# Fitting a helical minibinder to a DUF1573 protein

A surface that mixes greasy side chains with charged ones poses a chemical problem: a binder must shield the first from water without leaving the second buried and unpaired. The target here, a DUF1573 domain-containing protein from Bacteroidales, offers such a mixture across its strands and loops.

Target sequence: MPMQAARKLTKISFDKLTYDFGTIYEKDGNATCTFRFVNEGKTPLVILRAQASCGCTVPSYPEYPIAPGDTAEMKVEYRTRHRPGEFSKYIFVYSNTKPDRTTLQIKGVVIPDNGGNSTKPSTRNYRSGELRTRTVSE

Starting binder, 83 residues: GESSSEIEEKLTRRMRNMVKEYFRRLKKYRSIKILRAFFDEFFDFFDQQYEENGLSEEQFDRLFPIMIDFMIEAVEIWLELAS

In silico complex, binder last:
């Protein structure tokens, strides 16, 4: 296969690839973290898409190209409501870079806000981590 | 019905045509919003075709990198018109 050396690609570098929330509490609401990144190349950097493995995980990122040498932030929100226990979720970041995909991870443990009582264990329809195979890989 | 190869060639051709239309729009009015709309339209097109054509995992693996290459091409077009 011919090399793609003629493309106007740049280089993205994240301050970290994994963020550990540690222990967080459902009663405190959604949790957020920030992945800082730098355009280390010589052409403007564009985030094509950030795709999370779960609707519980919501990335946000700059709409405009990032100039060479500039820093930017990807903010990630984890929705804790009705999601007690340990979690590990992935964000796939696509950009005009080589490689074109960077995989970020968030993890932690959610302590539930269980103020109610129940005399009967609920039969839980387990659907956490619903994935669409055509656009997101785990 | 259509063969796997015919479907993939057809989809690739349609993606190429989307890039041509995007270029036409940018030549009239360069805006980051046009680039972002193209990304949304492109992902939506791919998702719709994947579902409608019942693409296999192997077809997906062949087509997805092609889709990413088209999106990177769109970035390069946008950057060139900025200069």

All structures and binding outcomes here are computer predictions, not measurements. Substitutions are always in the binder, and each mutant is compared with the parent sequence, the best design so far.

## Mutant 1

Problem: How does Lys33Leu with Leu79Trp fare against the parent sequence?

Solution: It is predicted to fare about equally, so the parent stays. Position 33, in helix 2, gives up a faint contact with target Glu63. In helix 3, tryptophan rests on target Pro44 as leucine does, so the larger ring finds no new partner. The pose shifts, and binder Ile32 leaves target Tyr64.

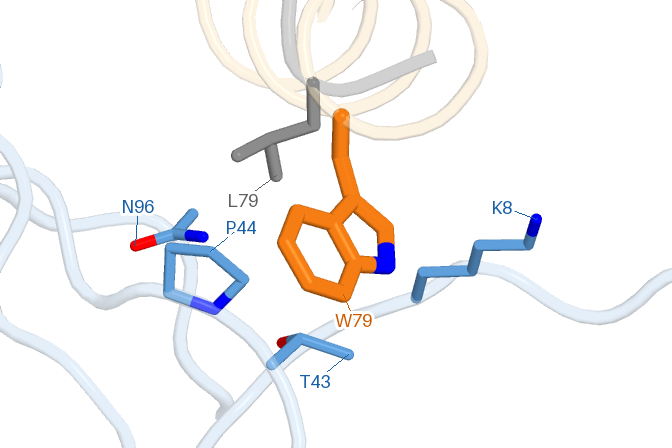
Leu79Trp near target Lys8, Thr43, Pro44 and Asn96, with the old side chain gray, the new one orange and target residues blue. Each close-up shows one of several predicted models, with close polar atoms joined by dashes; a bond that most other predictions lack is treated as absent in the text.

## Mutant 2

Problem: Does Phe60Trp outperform the parent sequence?

Solution: No, it underperforms in the prediction and is dropped. Phe60, in helix 3, lies against target Arg134, whereas tryptophan makes no lasting contact. The bulkier ring may fit this spot less well.

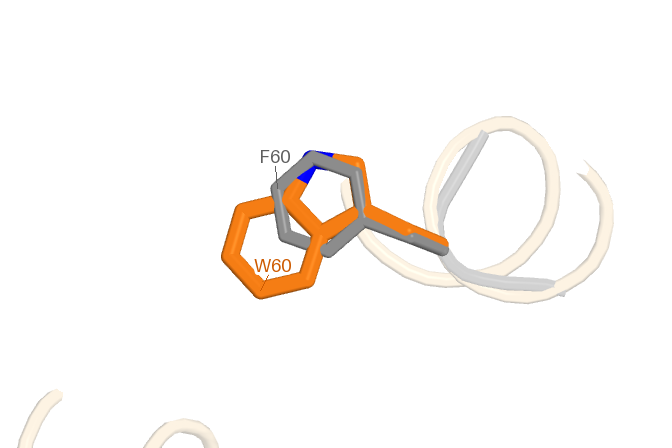
Phe60Trp, with the old binder laid onto the new pose and no target residue close enough to draw.

## Mutant 3

Problem: What verdict does Phe39Gln with Tyr50Leu earn?

Solution: Unfavourable; predicted binding goes down, and the parent stays. Both positions are in helix 2. Phe39 covers target Val46 and Leu48, but polar glutamine only grazes that greasy patch. Position 50 loses target Arg134.

In the shifted pose, binder Arg36 and Asp47 form salt bridges with target Glu63 and Arg49, respectively, while Arg36 loses its hydrogen bond to the target Ile47 backbone. The new charge pairs apparently cannot repay these losses.

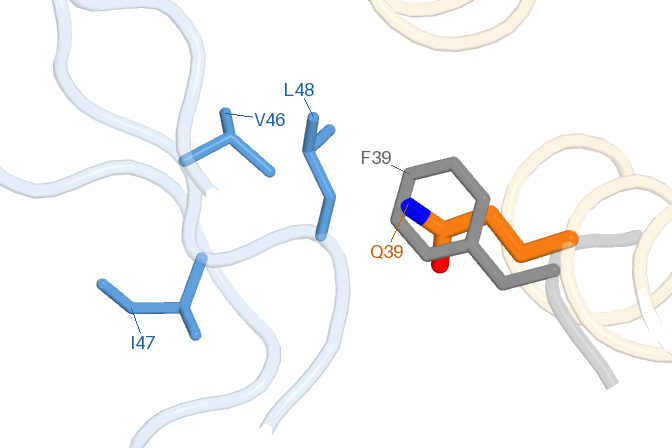
Phe39Gln beside target Val46, Ile47 and Leu48.

## Mutant 4

Problem: Does Leu35Trp with Glu51Lys help, hurt or make no difference?

Solution: It hurts predicted binding badly and is discarded. In the parent's helix 2, Leu35 brushes target Val46 and Glu51 has no regular partner. The mutant cannot be placed reliably on the target, so crowding by tryptophan and the charge reversal remain only possible causes.

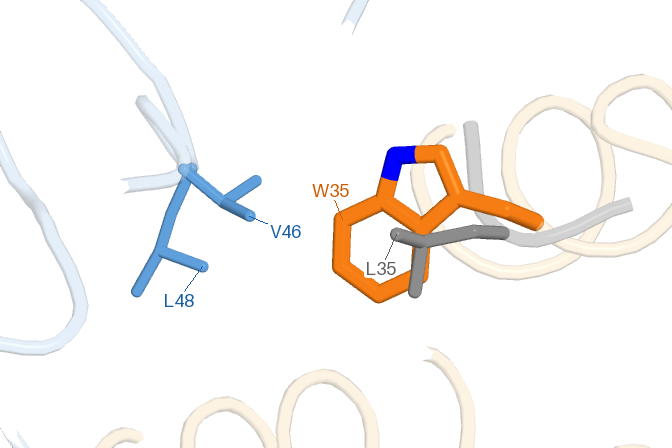
Leu35Trp laid onto the earlier design's pose, near target Val46 and Leu48.

## Mutant 5

Problem: How does Leu11Val with Asp40Asn compare with the parent sequence?

Solution: It is predicted to fare better and becomes the parent. Position 11, in helix 1, has no lasting target contact either way. In helix 2, Asn40 lightly touches target Arg49, where aspartate has no steady partner. So small a change does not explain the gain, and neither substitution can claim it alone.

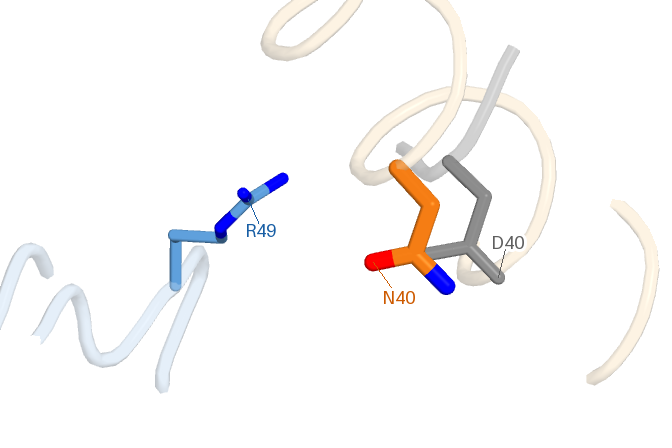
Asp40Asn beside target Arg49.

## Mutant 6

Problem: Does Phe39Leu with Trp78Leu beat the parent sequence?

Solution: No, it is predicted to fall far short and is dropped. Leu39 keeps target Leu48 but loses Val46, and position 78, in helix 3, loses target Pro65. As the pose shifts, other contacts form with target Leu48 and Asp100, but binder Ile68 leaves target Tyr94 and binder Val75 leaves target Val46. Leucine is greasy, yet probably lacks the reach of one or both rings.

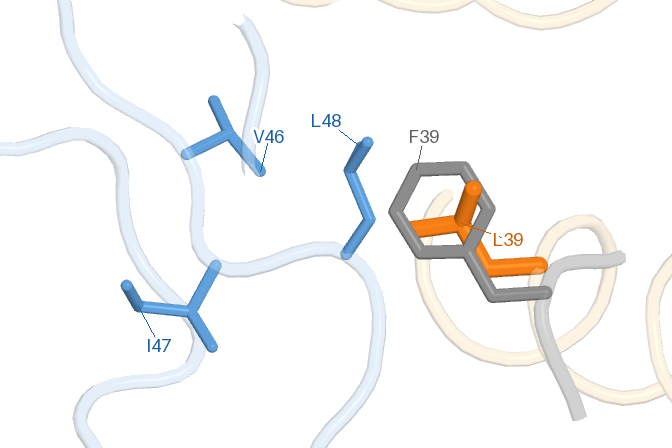
Phe39Leu beside target Val46, Ile47 and Leu48.

## Mutant 7

Problem: What is the verdict on Asp47Phe?

Solution: Favourable; predicted binding goes up, and this becomes the parent sequence. Helix 2 trades a salt bridge with target Arg132 for packing against target Leu131 and Thr133. The pose adjusts, and binder Phe43 gains target Gln51. Burying a ring plausibly pays more here than a charge pair competing with water.

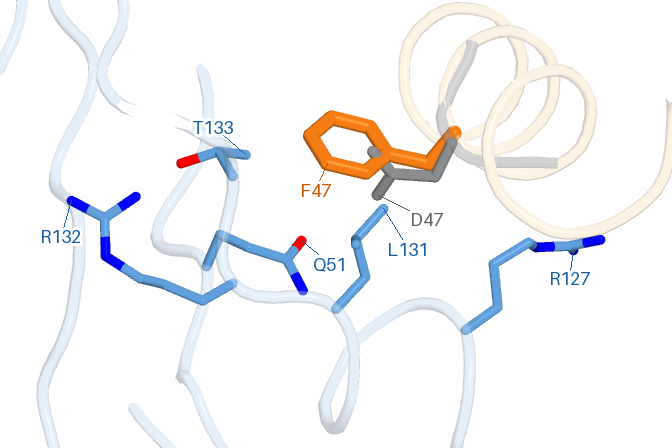
Asp47Phe among target Gln51, Arg127, Leu131, Arg132 and Thr133.

## Mutant 8

Problem: How would you rate Ile72Leu with Leu79Phe?

Solution: The pair hurts greatly in the prediction, so the parent stays. In helix 3, Leu72 keeps isoleucine's partners, target Leu9 and Asn96. Phe79 extends from target Pro44 to Val46 and Pro65, and the pose shifts. The contacts do not explain the drop, but they show that touching more need not mean fitting better.

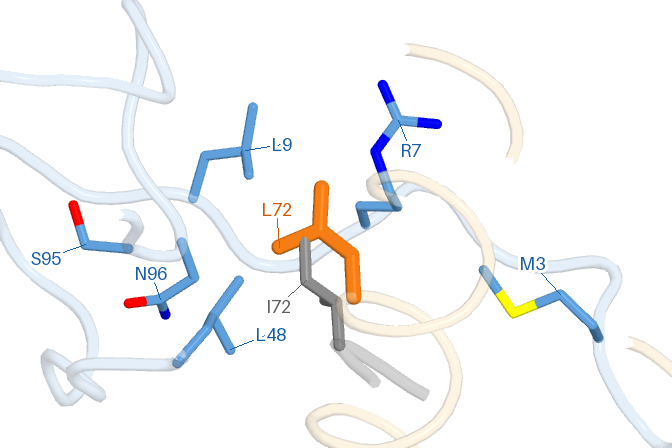
Ile72Leu among target Arg7, Leu9, Leu48 and Asn96.

## Mutant 9

Problem: How does Asn40Leu with Tyr50Asn fare?

Solution: It is predicted to fare far worse and is set aside. These helix 2 positions lose light contacts with target Arg49 and Leu131, respectively. In the altered pose, binder Phe47 gains target Arg49, but binder Phe43 leaves target Gln51. Binder Arg36 also loses its hydrogen bonds to the backbone of target Ile47 and Glu63. These indirect losses may matter more than the local ones.

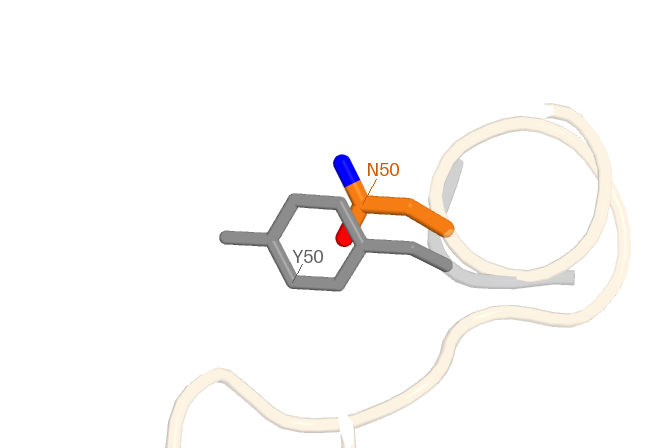
Tyr50Asn, with the old binder laid onto the new pose and no target residue within drawing range.

## Mutant 10

Problem: Does Tyr50Val with Met71Phe improve on the parent sequence?

Solution: No, its predicted binding is far weaker, and it is dropped. Position 50 loses its slight touch on target Leu131. In helix 3, Phe71 sits on target Leu48 as methionine does, while the pose moves and binder Glu76 gains target Lys8. A rigid ring may fit less easily than flexible methionine, though every mutant lacking Tyr50 has also declined.

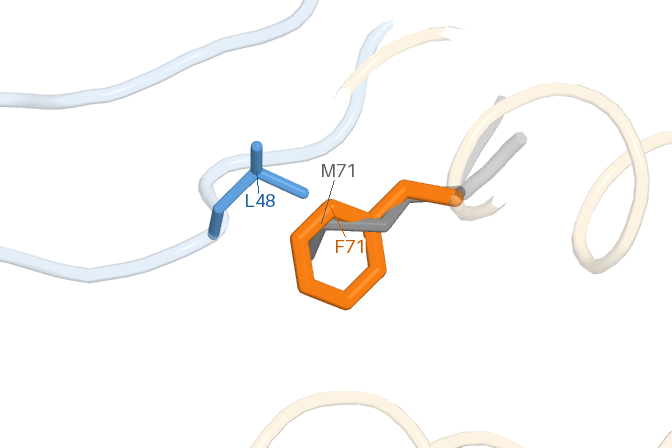
Met71Phe beside target Leu48, with the old binder laid onto the new pose.

## Mutant 11

Problem: What verdict does Phe47Asn with Glu73Asp receive?

Solution: Unfavourable; predicted binding falls, and the parent stays. Asn47 loses the ring's contacts with target Leu131 and Thr133. In helix 3, the shorter Asp73 touches target Met3 instead of forming a salt bridge with target Arg7.

The pose changes too. Despite new packing on target Pro65 and Asn96, binder Phe43 leaves target Gln51 and Tyr94, binder Asp44 loses its bridge to target Arg49, and binder Asp69 nears the like-charged target Asp100. Either substitution could be responsible.

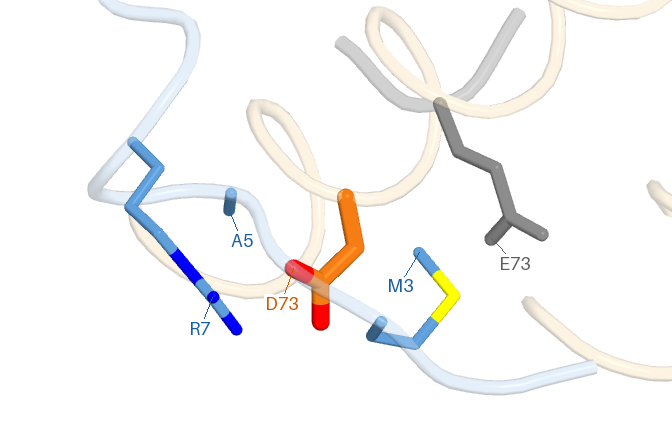
Glu73Asp near target Met3, Ala5 and Arg7.

## Mutant 12

Problem: Does Ile32Phe with Ile72Leu help, hurt or make no difference?

Solution: It helps predicted binding and becomes the parent sequence. In helix 2, Ile32 only skims target Glu63 and Tyr64, whereas phenylalanine packs against both, plus Val46 and Pro65. Leu72 keeps target Asn96 and exchanges Leu9 for Arg7 and Leu48.

The new pose adds hydrogen bonds from binder Arg36 to the target Leu48 backbone and between binder Asp69 and target Arg7. Binder Val75 gains target Asn96, while binder Ile68 leaves target Asp100. The ring plausibly fills spare room, but its share of the gain is not isolated.

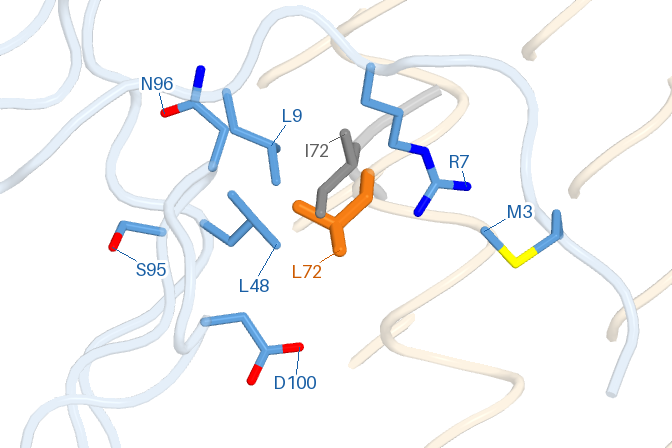
Ile72Leu among target Arg7, Leu9, Leu48, Asn96 and Asp100.

## Mutant 13

Problem: How does Asp69Glu compare with the parent sequence?

Solution: It fares about equally in the prediction and is not kept. This helix 3 acid retains its salt bridge with target Arg7, but loses the backbone hydrogen bond and approaches the negative target Asp100. The extra length seems to buy nothing.

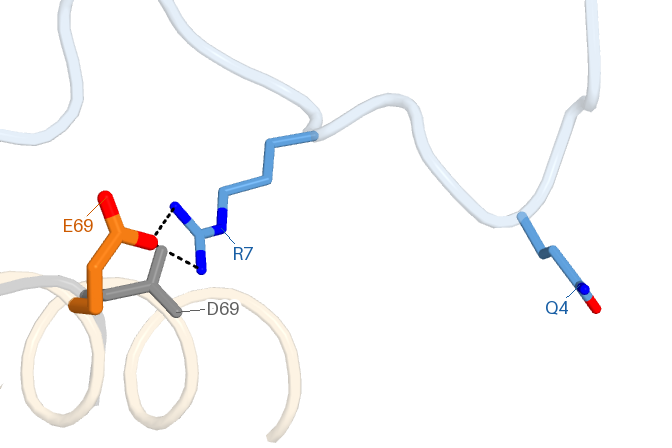
Asp69Glu near target Gln4 and Arg7.

## Mutant 14

Problem: Does Arg30Asp with Leu79Phe outperform the parent sequence?

Solution: No, it is predicted to underperform and is dropped. Position 30, in a loop, has no stable target contact either way. Phe79 adds target Lys8 and Thr43 to Pro44. However, binder Phe32 leaves target Glu63, binder Phe43 leaves target Gln51, and binder Arg36 loses its bond to the target Leu48 backbone. Local gains may come at the expense of distant contacts.

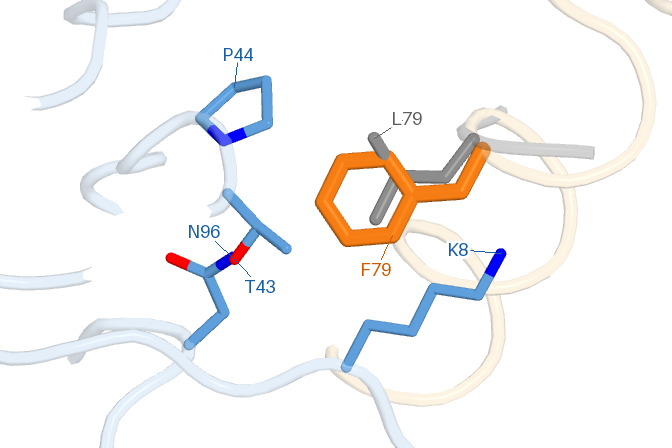
Leu79Phe near target Lys8, Thr43, Pro44 and Asn96.

## Mutant 15

Problem: What is the verdict on Glu73Ser?

Solution: Neutral; predicted binding is flat, and the parent stays. A hydrogen bond to target Arg7 replaces the salt bridge. The charge at position 73 appears dispensable, perhaps because binder Asp69 also pairs with that arginine.

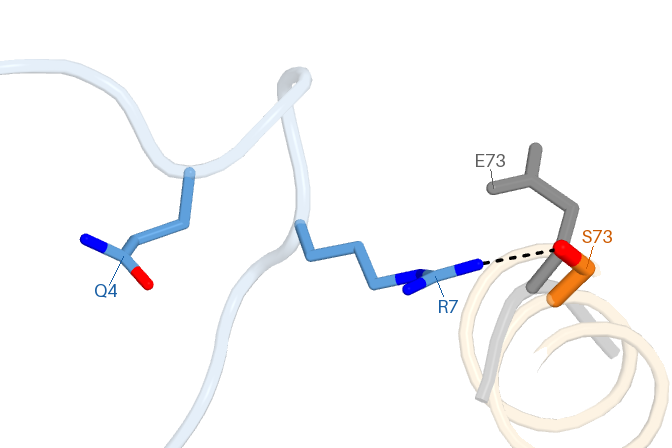
Glu73Ser near target Gln4 and Arg7.

## Mutant 16

Problem: How would you rate Glu73Ser with Leu79Phe?

Solution: It hurts predicted binding and is not kept. Ser73 again hydrogen-bonds to target Arg7, and Phe79 touches target Lys8 as well as Pro44. Since serine alone is neutral, phenylalanine is the likely cause. The contacts do not show why, and bulk alone is a poor explanation, because the earlier Trp79 mutant holds level.

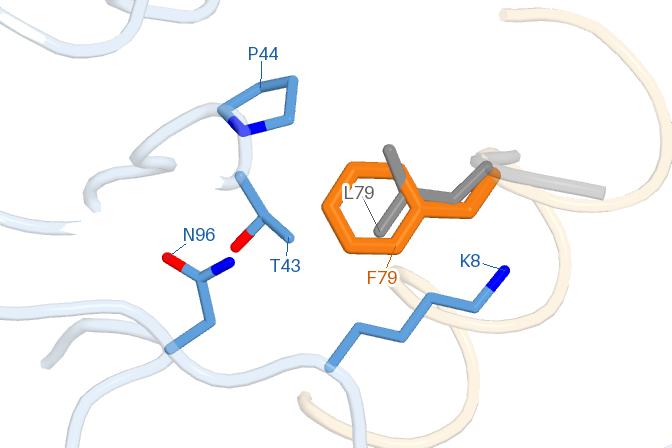
Leu79Phe beside target Lys8, Thr43, Pro44 and Asn96.

## Mutant 17

Problem: How does Phe64Met fare against the parent sequence?

Solution: It is predicted to fare about equally, so the parent stays. In helix 3, Phe64 packs against target Tyr94, which methionine only brushes. That ring contact seems nonessential, possibly because binder Ile68 also covers the tyrosine.

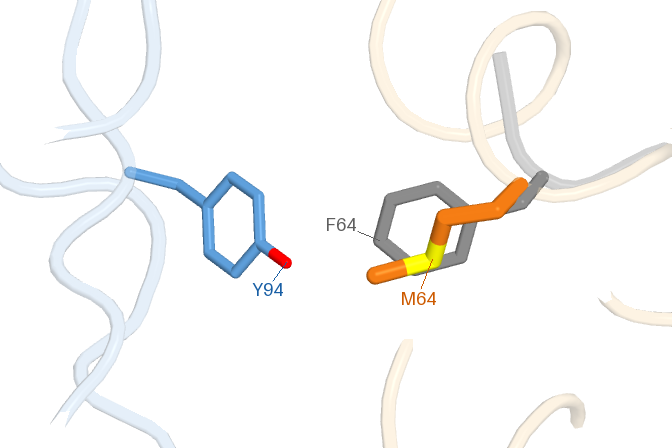
Phe64Met beside target Tyr94.

## What this target wants

The best design is mutant 12, carrying Leu11Val, Ile32Phe, Asp40Asn, Asp47Phe and Ile72Leu. It is predicted to bind far better than the starting design, with a confidently modelled interface.

Final binder: GESSSEIEEKVTRRMRNMVKEYFRRLKKYRSFKILRAFFNEFFDFFFQQYEENGLSEEQFDRLFPIMIDFMLEAVEIWLELAS

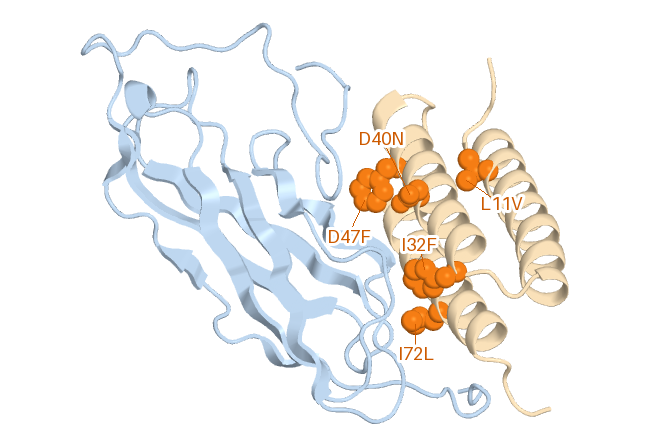
The final complex, with the target pale blue, the binder pale orange and side chains that differ from the start as orange spheres.

The predictions favor a hydrophobic core on helices 2 and 3. Binder Phe39, Met71, Leu72 and Val75 together cover target Val46 and Leu48. Aromatic Phe32 and Trp78 meet the target loop around Pro65, while Leu79 rests on target Pro44. Phe43 and Phe47 both lie against target Gln51 in the final pose, and binder Ile68 covers target Tyr94.

Polar groups complete the modelled interface. Binder Arg36 hydrogen-bonds to the backbone of target Ile47 and Leu48. Binder acids Asp44, Glu51 and Asp69 pair with target Arg49, Arg127 and Arg7, respectively, and binder Glu76 bonds to the target Lys8 backbone. Binder positions 64, 69 and 73 tolerate methionine, glutamate and serine, respectively.

The predictions argue against tryptophan at binder position 60 and phenylalanine at 79. Less certainly, since the evidence comes from paired substitutions, they discourage removing the rings at 39, 47, 50 and 78, putting rings at 35 and 71, or reversing the charge at 51.